Target, [ribosomal protein bS18]-alanine N-acetyltransferase from Gammaproteobacteria: MIGKGFTLRPATADDIPGLIKIESEVSPFPWSGKQFSDSLQSHRSYVLCKGNRLVGFLIFNQVLDEAELLNIAVKSSFQGEGLGACLLDYCLAEIAATALSLFLEVRVSNFPAIALYEGRGFRHVGERKAYYHGESGREDAWIMRCDLTPA

Starting minibinder: MEEVIREFKDINFKYFPPDLAEELVEKYVKELREKGLKSPVHVMNFYKKAAEEIVKALKESAGNGVSEKTLRKFVRAMAQPYREVVREYYGRRP

In silico complex, binder last:
């Protein structure tokens, strides 16, 4: 599917411990197991594997012609190999025929992710002040949108 | 529950003629009360299901006086509460 020993497949409940582990490595405020479980029930969830080894994930949703990228991550030891871009390109390809837009939220300090999104045609369309943190720390989010032309 | 019902009602009356909006509100509010709203997932699924079913039914009833432009605006208005619920659940504040 992605090539070079990497495959992408739908996530299952058995993947949740691996999803939590990856997210804890790469996010200062990771999703809980409950949140992943809810997404498996309601959203389009995929895992990126090298062999049987879970190395990344992609979670997105679409309601009619509007889509939302909910979470995307690559295990730290596999970053820098373009896998994040591969996951994003898969998401864009999956919704291309039916969606007019893809939205996401990203922490303003996540410069590598913002650069990736801008390189794929996302643009800043709004902000959410102080929404991404626990009790003591608060960080703004950019809201970004990619406009799509359905085939 | 009451906030979701009020918002659903407001959206339907904004975009559809009163007789149609009343019919849609009655149908989907009844379904919502029977099934309940127990979590953010249920609210999200309600808005998604209602939007998809309403748009499908209205397109199949050609000549109902509701334009494609109006249906697209309706879809976007229905998606906003869903997006807010998802954001709050996954995007956690202090």
């Amino acid at each position: 599917m992605i090539g070079k020993g990497f495959t992408l497949r739908p996530a299952t409940a058995d993947d949740i411990p691996g999803l939590i582990k990856i997210e804890s490595e790469v996010s200062p405020f990771p999703w809980s197991g409950k949140q992943f479980s809810d997404s498996l029930q309601s959203h389009r969830s995929y895992v990126l594997c090298k062999g049987n080894r879970l190395v990344g994930f992609l979670i997105f949703n679409q309601v009619l012609d509007e889509a939302e990228l909910l979470n995307i991550a690559v295990k730290s030891s596999f970053q820098g190999e373009g896998l994040g871009a591969c996951l994003l390109d898969y998401c864009l390809a999956e919704i291309a025929a039916t969606a007019l837009s893809l939205f996401l939220e990203v922490r303003v300090s996540n410069f590598p992710a913002i650069a990736l999104y801008e390189g794929r045609g996302f643009r800043h369309v709004g902000e959410r002040k102080a929404y991404y943190h626990g009790e003591s720390g608060r960080e703004d989010a950019w809201i970004m949108r990619c406009d799509l032309t359905p085939a | 529950m009451e906030e979701v019902i009020r918002e659903f009602k407001d959206i339907n009356f904004k975009y559809f003629p009163p007789d149609l909006a009343e019919e849609l509100v009655e149908k989907y509010v009844k379904e919502l009360r029977e099934k309940g709203l127990k979590s953010p997932v249920h609210v999200m699924n309600f808005y998604k299901k209602a939007a998809e079913e309403i748009v499908k039914a209205l397109k199949e009833s050609a000549g109902n006086g509701v334009s494609e432009k109006t249906l697209r605006k309706f879809v976007r208005a229905m998606a906003q509460p869903y997006r807010e619920v998802v954001r709050e659940y996954y995007g956690r504040r202090p």

All structures and binding effects were predicted by computation rather than measured.

## Mutant 1: R76->N

The sequence containing R76->N was predicted to bind about as tightly as the starting design, which remained the parent sequence. In binder helix 4, R76 had formed a salt bridge with target E66, which the shorter asparagine only grazed. Binder K48 gained a hydrogen bond to the backbone of target Q62, possibly offsetting the loss.

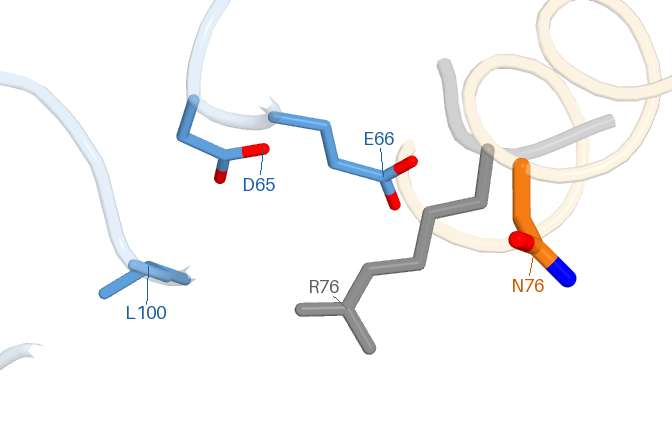
R76->N near target D65, E66 and L100, with the old side chain gray, the new one orange and target residues blue. In every panel, a dashed line is a polar contact in that particular model; a bond that most other predictions lack is treated as absent in the text.

## Mutant 2: Y90->S

According to the prediction, the Y90->S mutant bound worse than the parent sequence, and it was dropped. This helix 4 tyrosine had rested against target W31, Q35 and H43, hydrogen bonding to S39 and the Q35 backbone. Serine is probably too small to replace these contacts, although the mutant could not be placed reliably on the target.

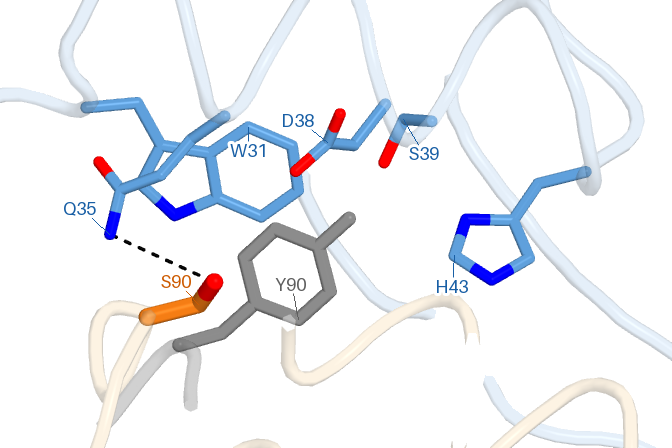
Y90->S with target W31, Q35, D38, S39 and H43.

## Mutant 3: V86->R

With V86->R in helix 4, modelled binding stayed about the same, and valine was retained. Arginine preserved the contact with target L70 and added salt bridges to target E68 and E105, while binder M44 lost contact with target H43. The cost of desolvating and ordering a long, charged side chain may have cancelled the gain.

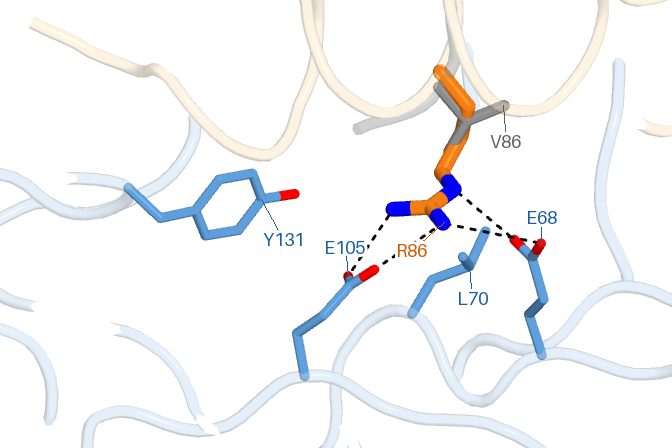
V86->R with target E68, L70, E105 and Y131.

## Mutant 4: R92->G

The predicted effect of R92->G was improved target engagement, and this mutant became the parent sequence. In the loop after helix 4, arginine had only brushed target Y132 and H133, and glycine still brushed Y132. Binder M44 lost contact with target H43. These changes did not explain the improvement.

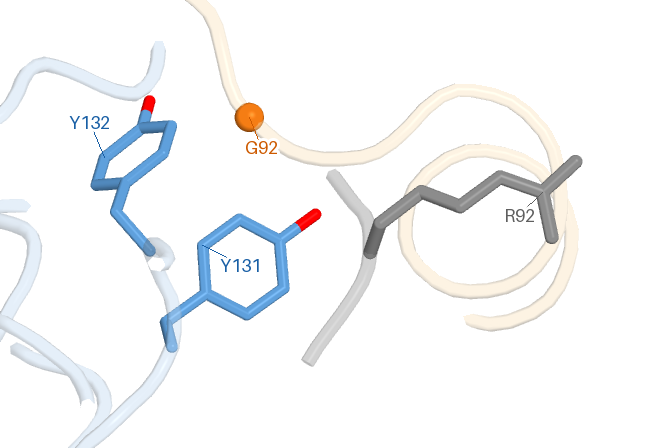
R92->G near target Y131 and Y132, with the old binder overlaid on the new pose.

## Mutant 5: R83->V

In this binder, R83->V reduced computed binding and was not kept. From helix 4, arginine had formed a salt bridge with target E66 and lain against E68 and F103, whereas valine scarcely reached E68. Binder A79 and R87 also lost their respective contacts with target E66 and R128. This acidic patch appeared to suit a long, positive side chain.

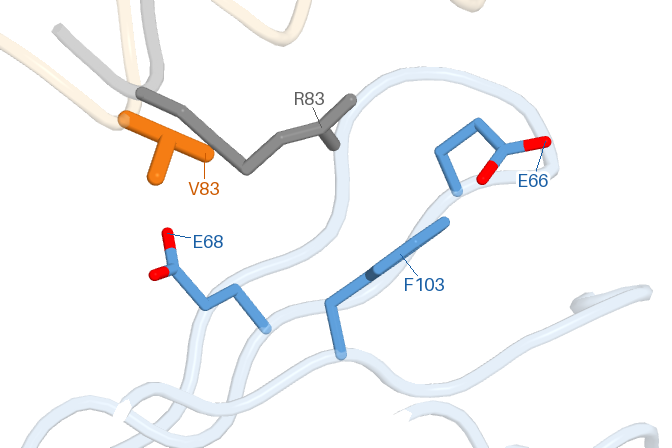
R83->V with target E66, E68 and F103.

## Mutant 6: V41->I

The sequence containing V41->I was predicted to bind more tightly and became the parent sequence. In helix 3, valine had touched target D38, and isoleucine reached S42 as well, suggesting that its extra carbon filled spare room. Elsewhere, binder Y82 settled against target N61, and binder R87 lost a salt bridge to target E105.

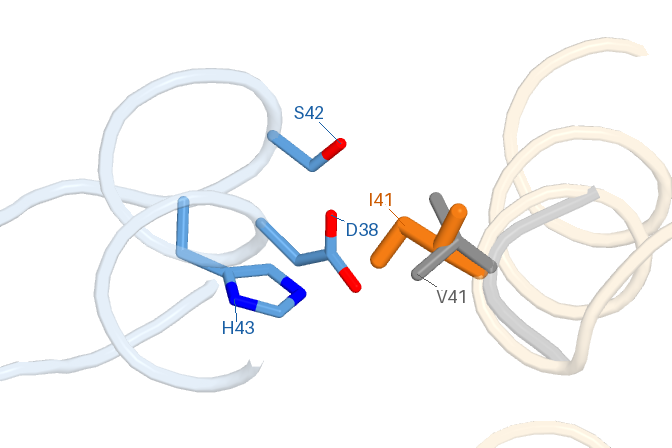
V41->I with target D38, S42 and H43.

## Mutant 7: V86->H/P94->Q

According to the prediction, the V86->H/P94->Q mutant bound far worse, and the parent sequence was retained. Histidine, like valine, contacted target L70. At the binder's C-terminus, glutamine exchanged proline's backbone hydrogen bond to target N110 for bonds to F29, L70 and R107 and a contact with N71.

Binder Y90 and G92 gained hydrogen bonds to the target backbone, but binder Y82 lost interactions with target H43 and N61, as did binder A79 with target E66. This mutant alone could not show which swap was responsible.

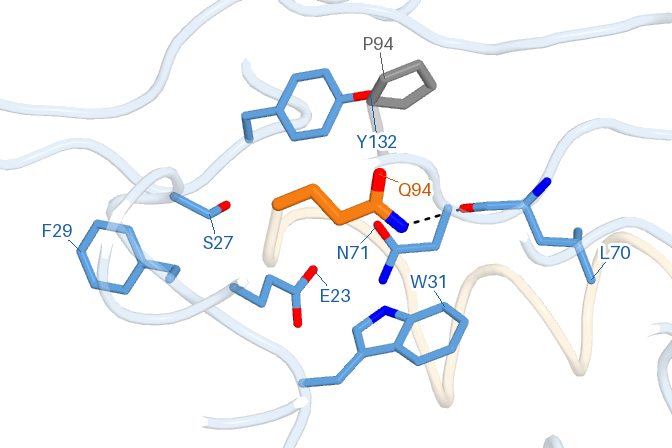
P94->Q with target E23, S27, F29, W31, L70, N71 and Y132, the old binder overlaid on the new pose.

## Mutant 8: R76->K/V86->H

With R76->K/V86->H, modelled binding deteriorated sharply, and neither swap was kept. In the parent sequence, R76 had paired with target E66 while lying near the like-charged target R145, and V86 had touched target L70. Lysine conserved the charge, but the mutant's position on the target was too uncertain to interpret its contacts.

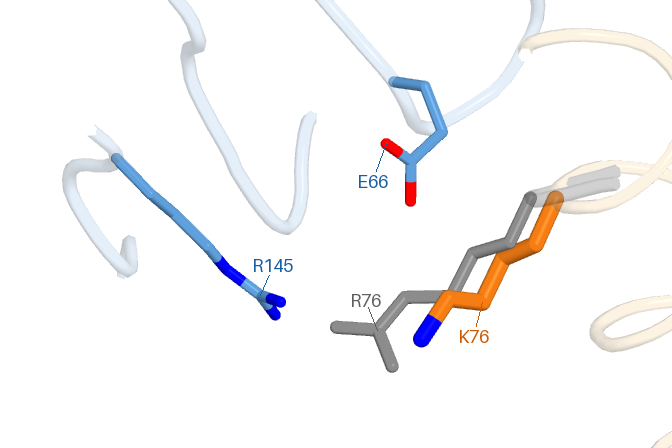
R76->K with target E66 and R145.

## Mutant 9: V86->H

The predicted effect of V86->H alone was greatly reduced engagement, so the parent sequence stood. Histidine contacted target L70 but found no hydrogen-bond partner. Binder A79, Y82 and R87 lost packing against target E66, N61 and R128, respectively, although binder R83 and R93 gained polar contacts. A poorly accommodated ring may have disturbed its neighbors, and this swap could account for the losses in mutants 7 and 8.

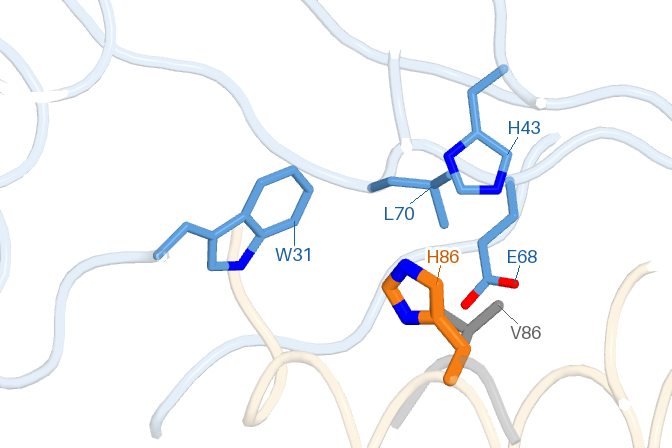
V86->H with target W31, H43, E68 and L70.

## Mutant 10: R87->Q

In helix 4, R87->Q reduced computed binding and was discarded. Arginine had lain against target R128 and Y131, despite sharing the charge of R128. Glutamine touched target E105 and R128 but not Y131, and binder Y82 lost packing against target N61. The lost packing apparently outweighed any relief from repulsion.

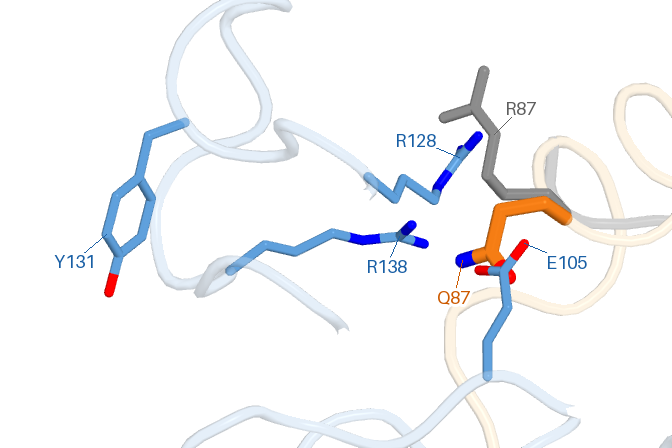
R87->Q with target E105, R128, Y131 and R138.

## Mutant 11: Y82->V/V86->H

The sequence containing Y82->V/V86->H was predicted to bind more tightly and became the parent sequence. Binder Y82, a helical turn from position 86, had hydrogen bonded to target H43 and N61, whereas valine leaned on target V63. Binder H86 now nestled among target H43, N61, E68 and L70, hydrogen bonding to H43 and E68. Binder Y90 gained a bond to the backbone of target S39.

Since V86->H alone had been strongly unfavorable, removing the tyrosine probably freed the space and polar partners that histidine needed. Y82->V was not tested separately.

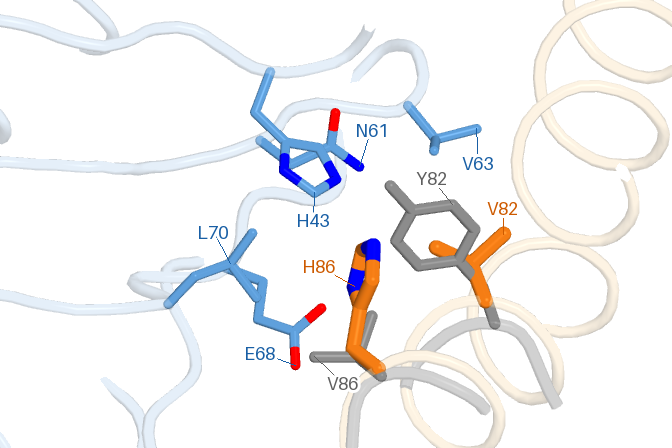
Y82->V/V86->H with target H43, N61, V63, E68 and L70.

## Mutant 12: H86->W

According to the prediction, the H86->W mutant bound far worse than the parent sequence, so histidine stayed. Tryptophan kept only the contact with target L70, losing the hydrogen bonds to H43 and E68. Binder V82 and Y89 lost packing against target V63 and D38, respectively, although binder R83 gained a salt bridge to target E68. The indole was probably too bulky for the site histidine had occupied.

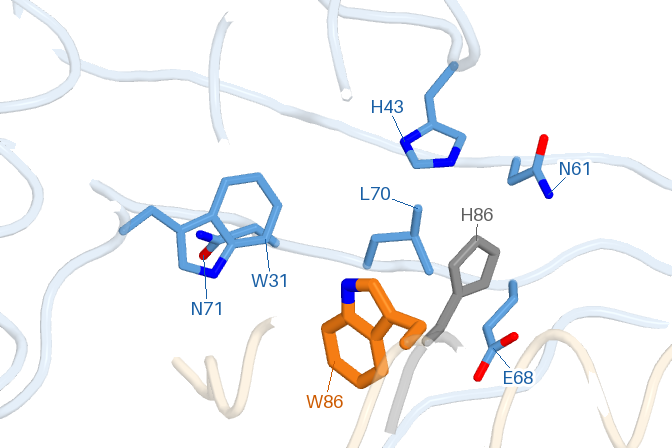
H86->W with target W31, H43, N61, E68, L70 and N71.

## Mutant 13: P81->L/P94->Q

With P81->L/P94->Q, modelled binding improved, and both swaps entered the parent sequence. Neither residue at binder position 81 contacted the target consistently. Binder P94 had skimmed target E105, V106, R107 and N110, while glutamine made no lasting contact, and binder Y90 and R93 lost hydrogen bonds. The contacts therefore did not explain the gain. Removing a proline may have stabilized helix 4, but that swap was not isolated.

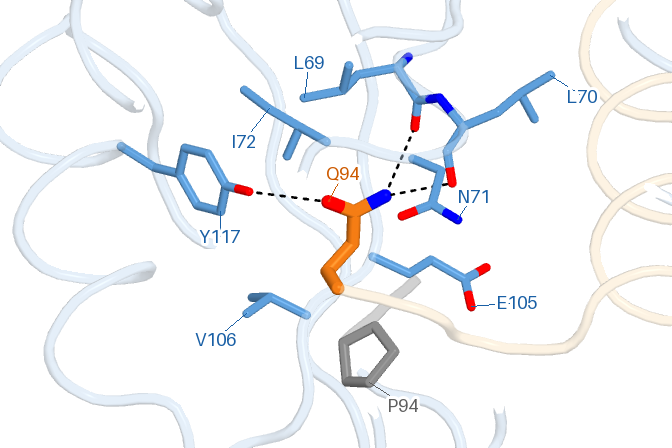
P94->Q with target L69, L70, N71, I72, E105, V106 and Y117.

## Mutant 14: I41->V

The predicted effect of I41->V was reduced engagement, and isoleucine was retained. Valine still touched target D38 but no longer reached S42, while the backbone of binder Q94 gained a hydrogen bond to target R107. The reversal mirrored mutant 6, supporting a role for the S42 contact.

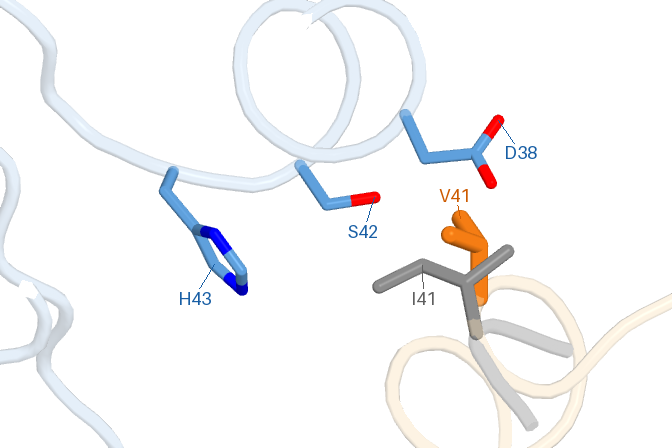
I41->V with target D38, S42 and H43.

## Mutant 15: V75->L/G92->A

In this binder, V75->L/G92->A greatly reduced computed binding and was not kept. In helix 4, leucine contacted target L64 as valine had. In the loop, alanine grazed target R107 and A141, where glycine had made no persistent contact. Binder R76 gained a salt bridge to target E66, but binder Y90 lost its hydrogen bond to target S39. Added bulk at either position may have shifted the binder, though the effects could not be separated.

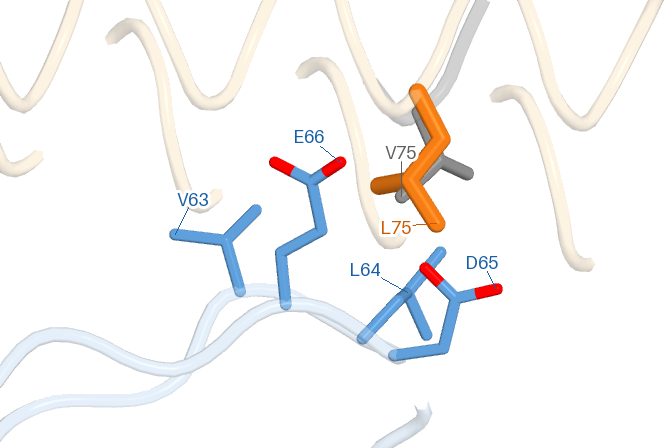
V75->L with target V63, L64, D65 and E66.

## Final design and target preferences

The best design carried V41->I/P81->L/Y82->V/V86->H/R92->G/P94->Q and was predicted to bind far better than the starting design, through a confidently modelled interface.

Final sequence: MEEVIREFKDINFKYFPPDLAEELVEKYVKELREKGLKSPIHVMNFYKKAAEEIVKALKESAGNGVSEKTLRKFVRAMAQLVREVHREYYGGRQ

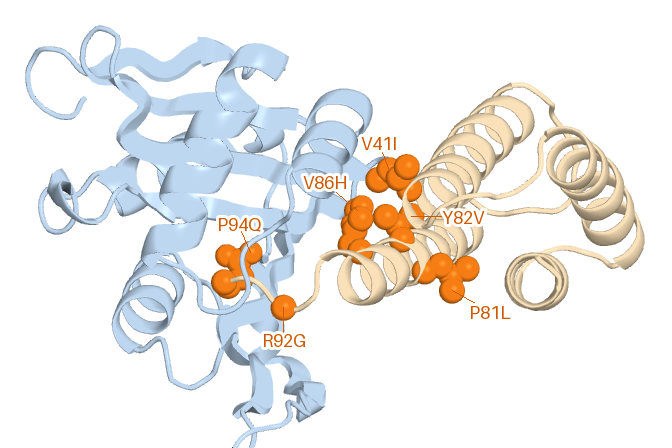
The final complex, with the target pale blue, the binder pale orange and side chains that differ from the start as orange spheres.

The predictions favored an interface carried by binder helices 3 and 4. Against the target helix, they preferred isoleucine to valine at binder position 41, spanning target D38 and S42. They also preferred tyrosine to serine at 90, where it combined packing on target W31, Q35 and H43 with hydrogen bonding. Binder Y89, never varied, engaged target Q35 and D38.

Across the target strands, the predictions favored a small valine at 82 together with histidine at 86, bonded to target H43 and E68. Long arginines were preferred at 83, over target E68 and F103, and at 87, beside target E105 and R128. Binder K48, E52, V55 and V75 covered target V63 and L64. Outside the main contacts, glycine at 92 and the L81/Q94 pair were favored.

The predictions argued against shortening residues 41, 83, 87 or 90, placing H86 beside Y82, introducing tryptophan at 86, or enlarging 75 and 92 together. Salt bridges alone were a poor guide, since neither their loss at 76 nor their addition at 86 appreciably changed predicted binding.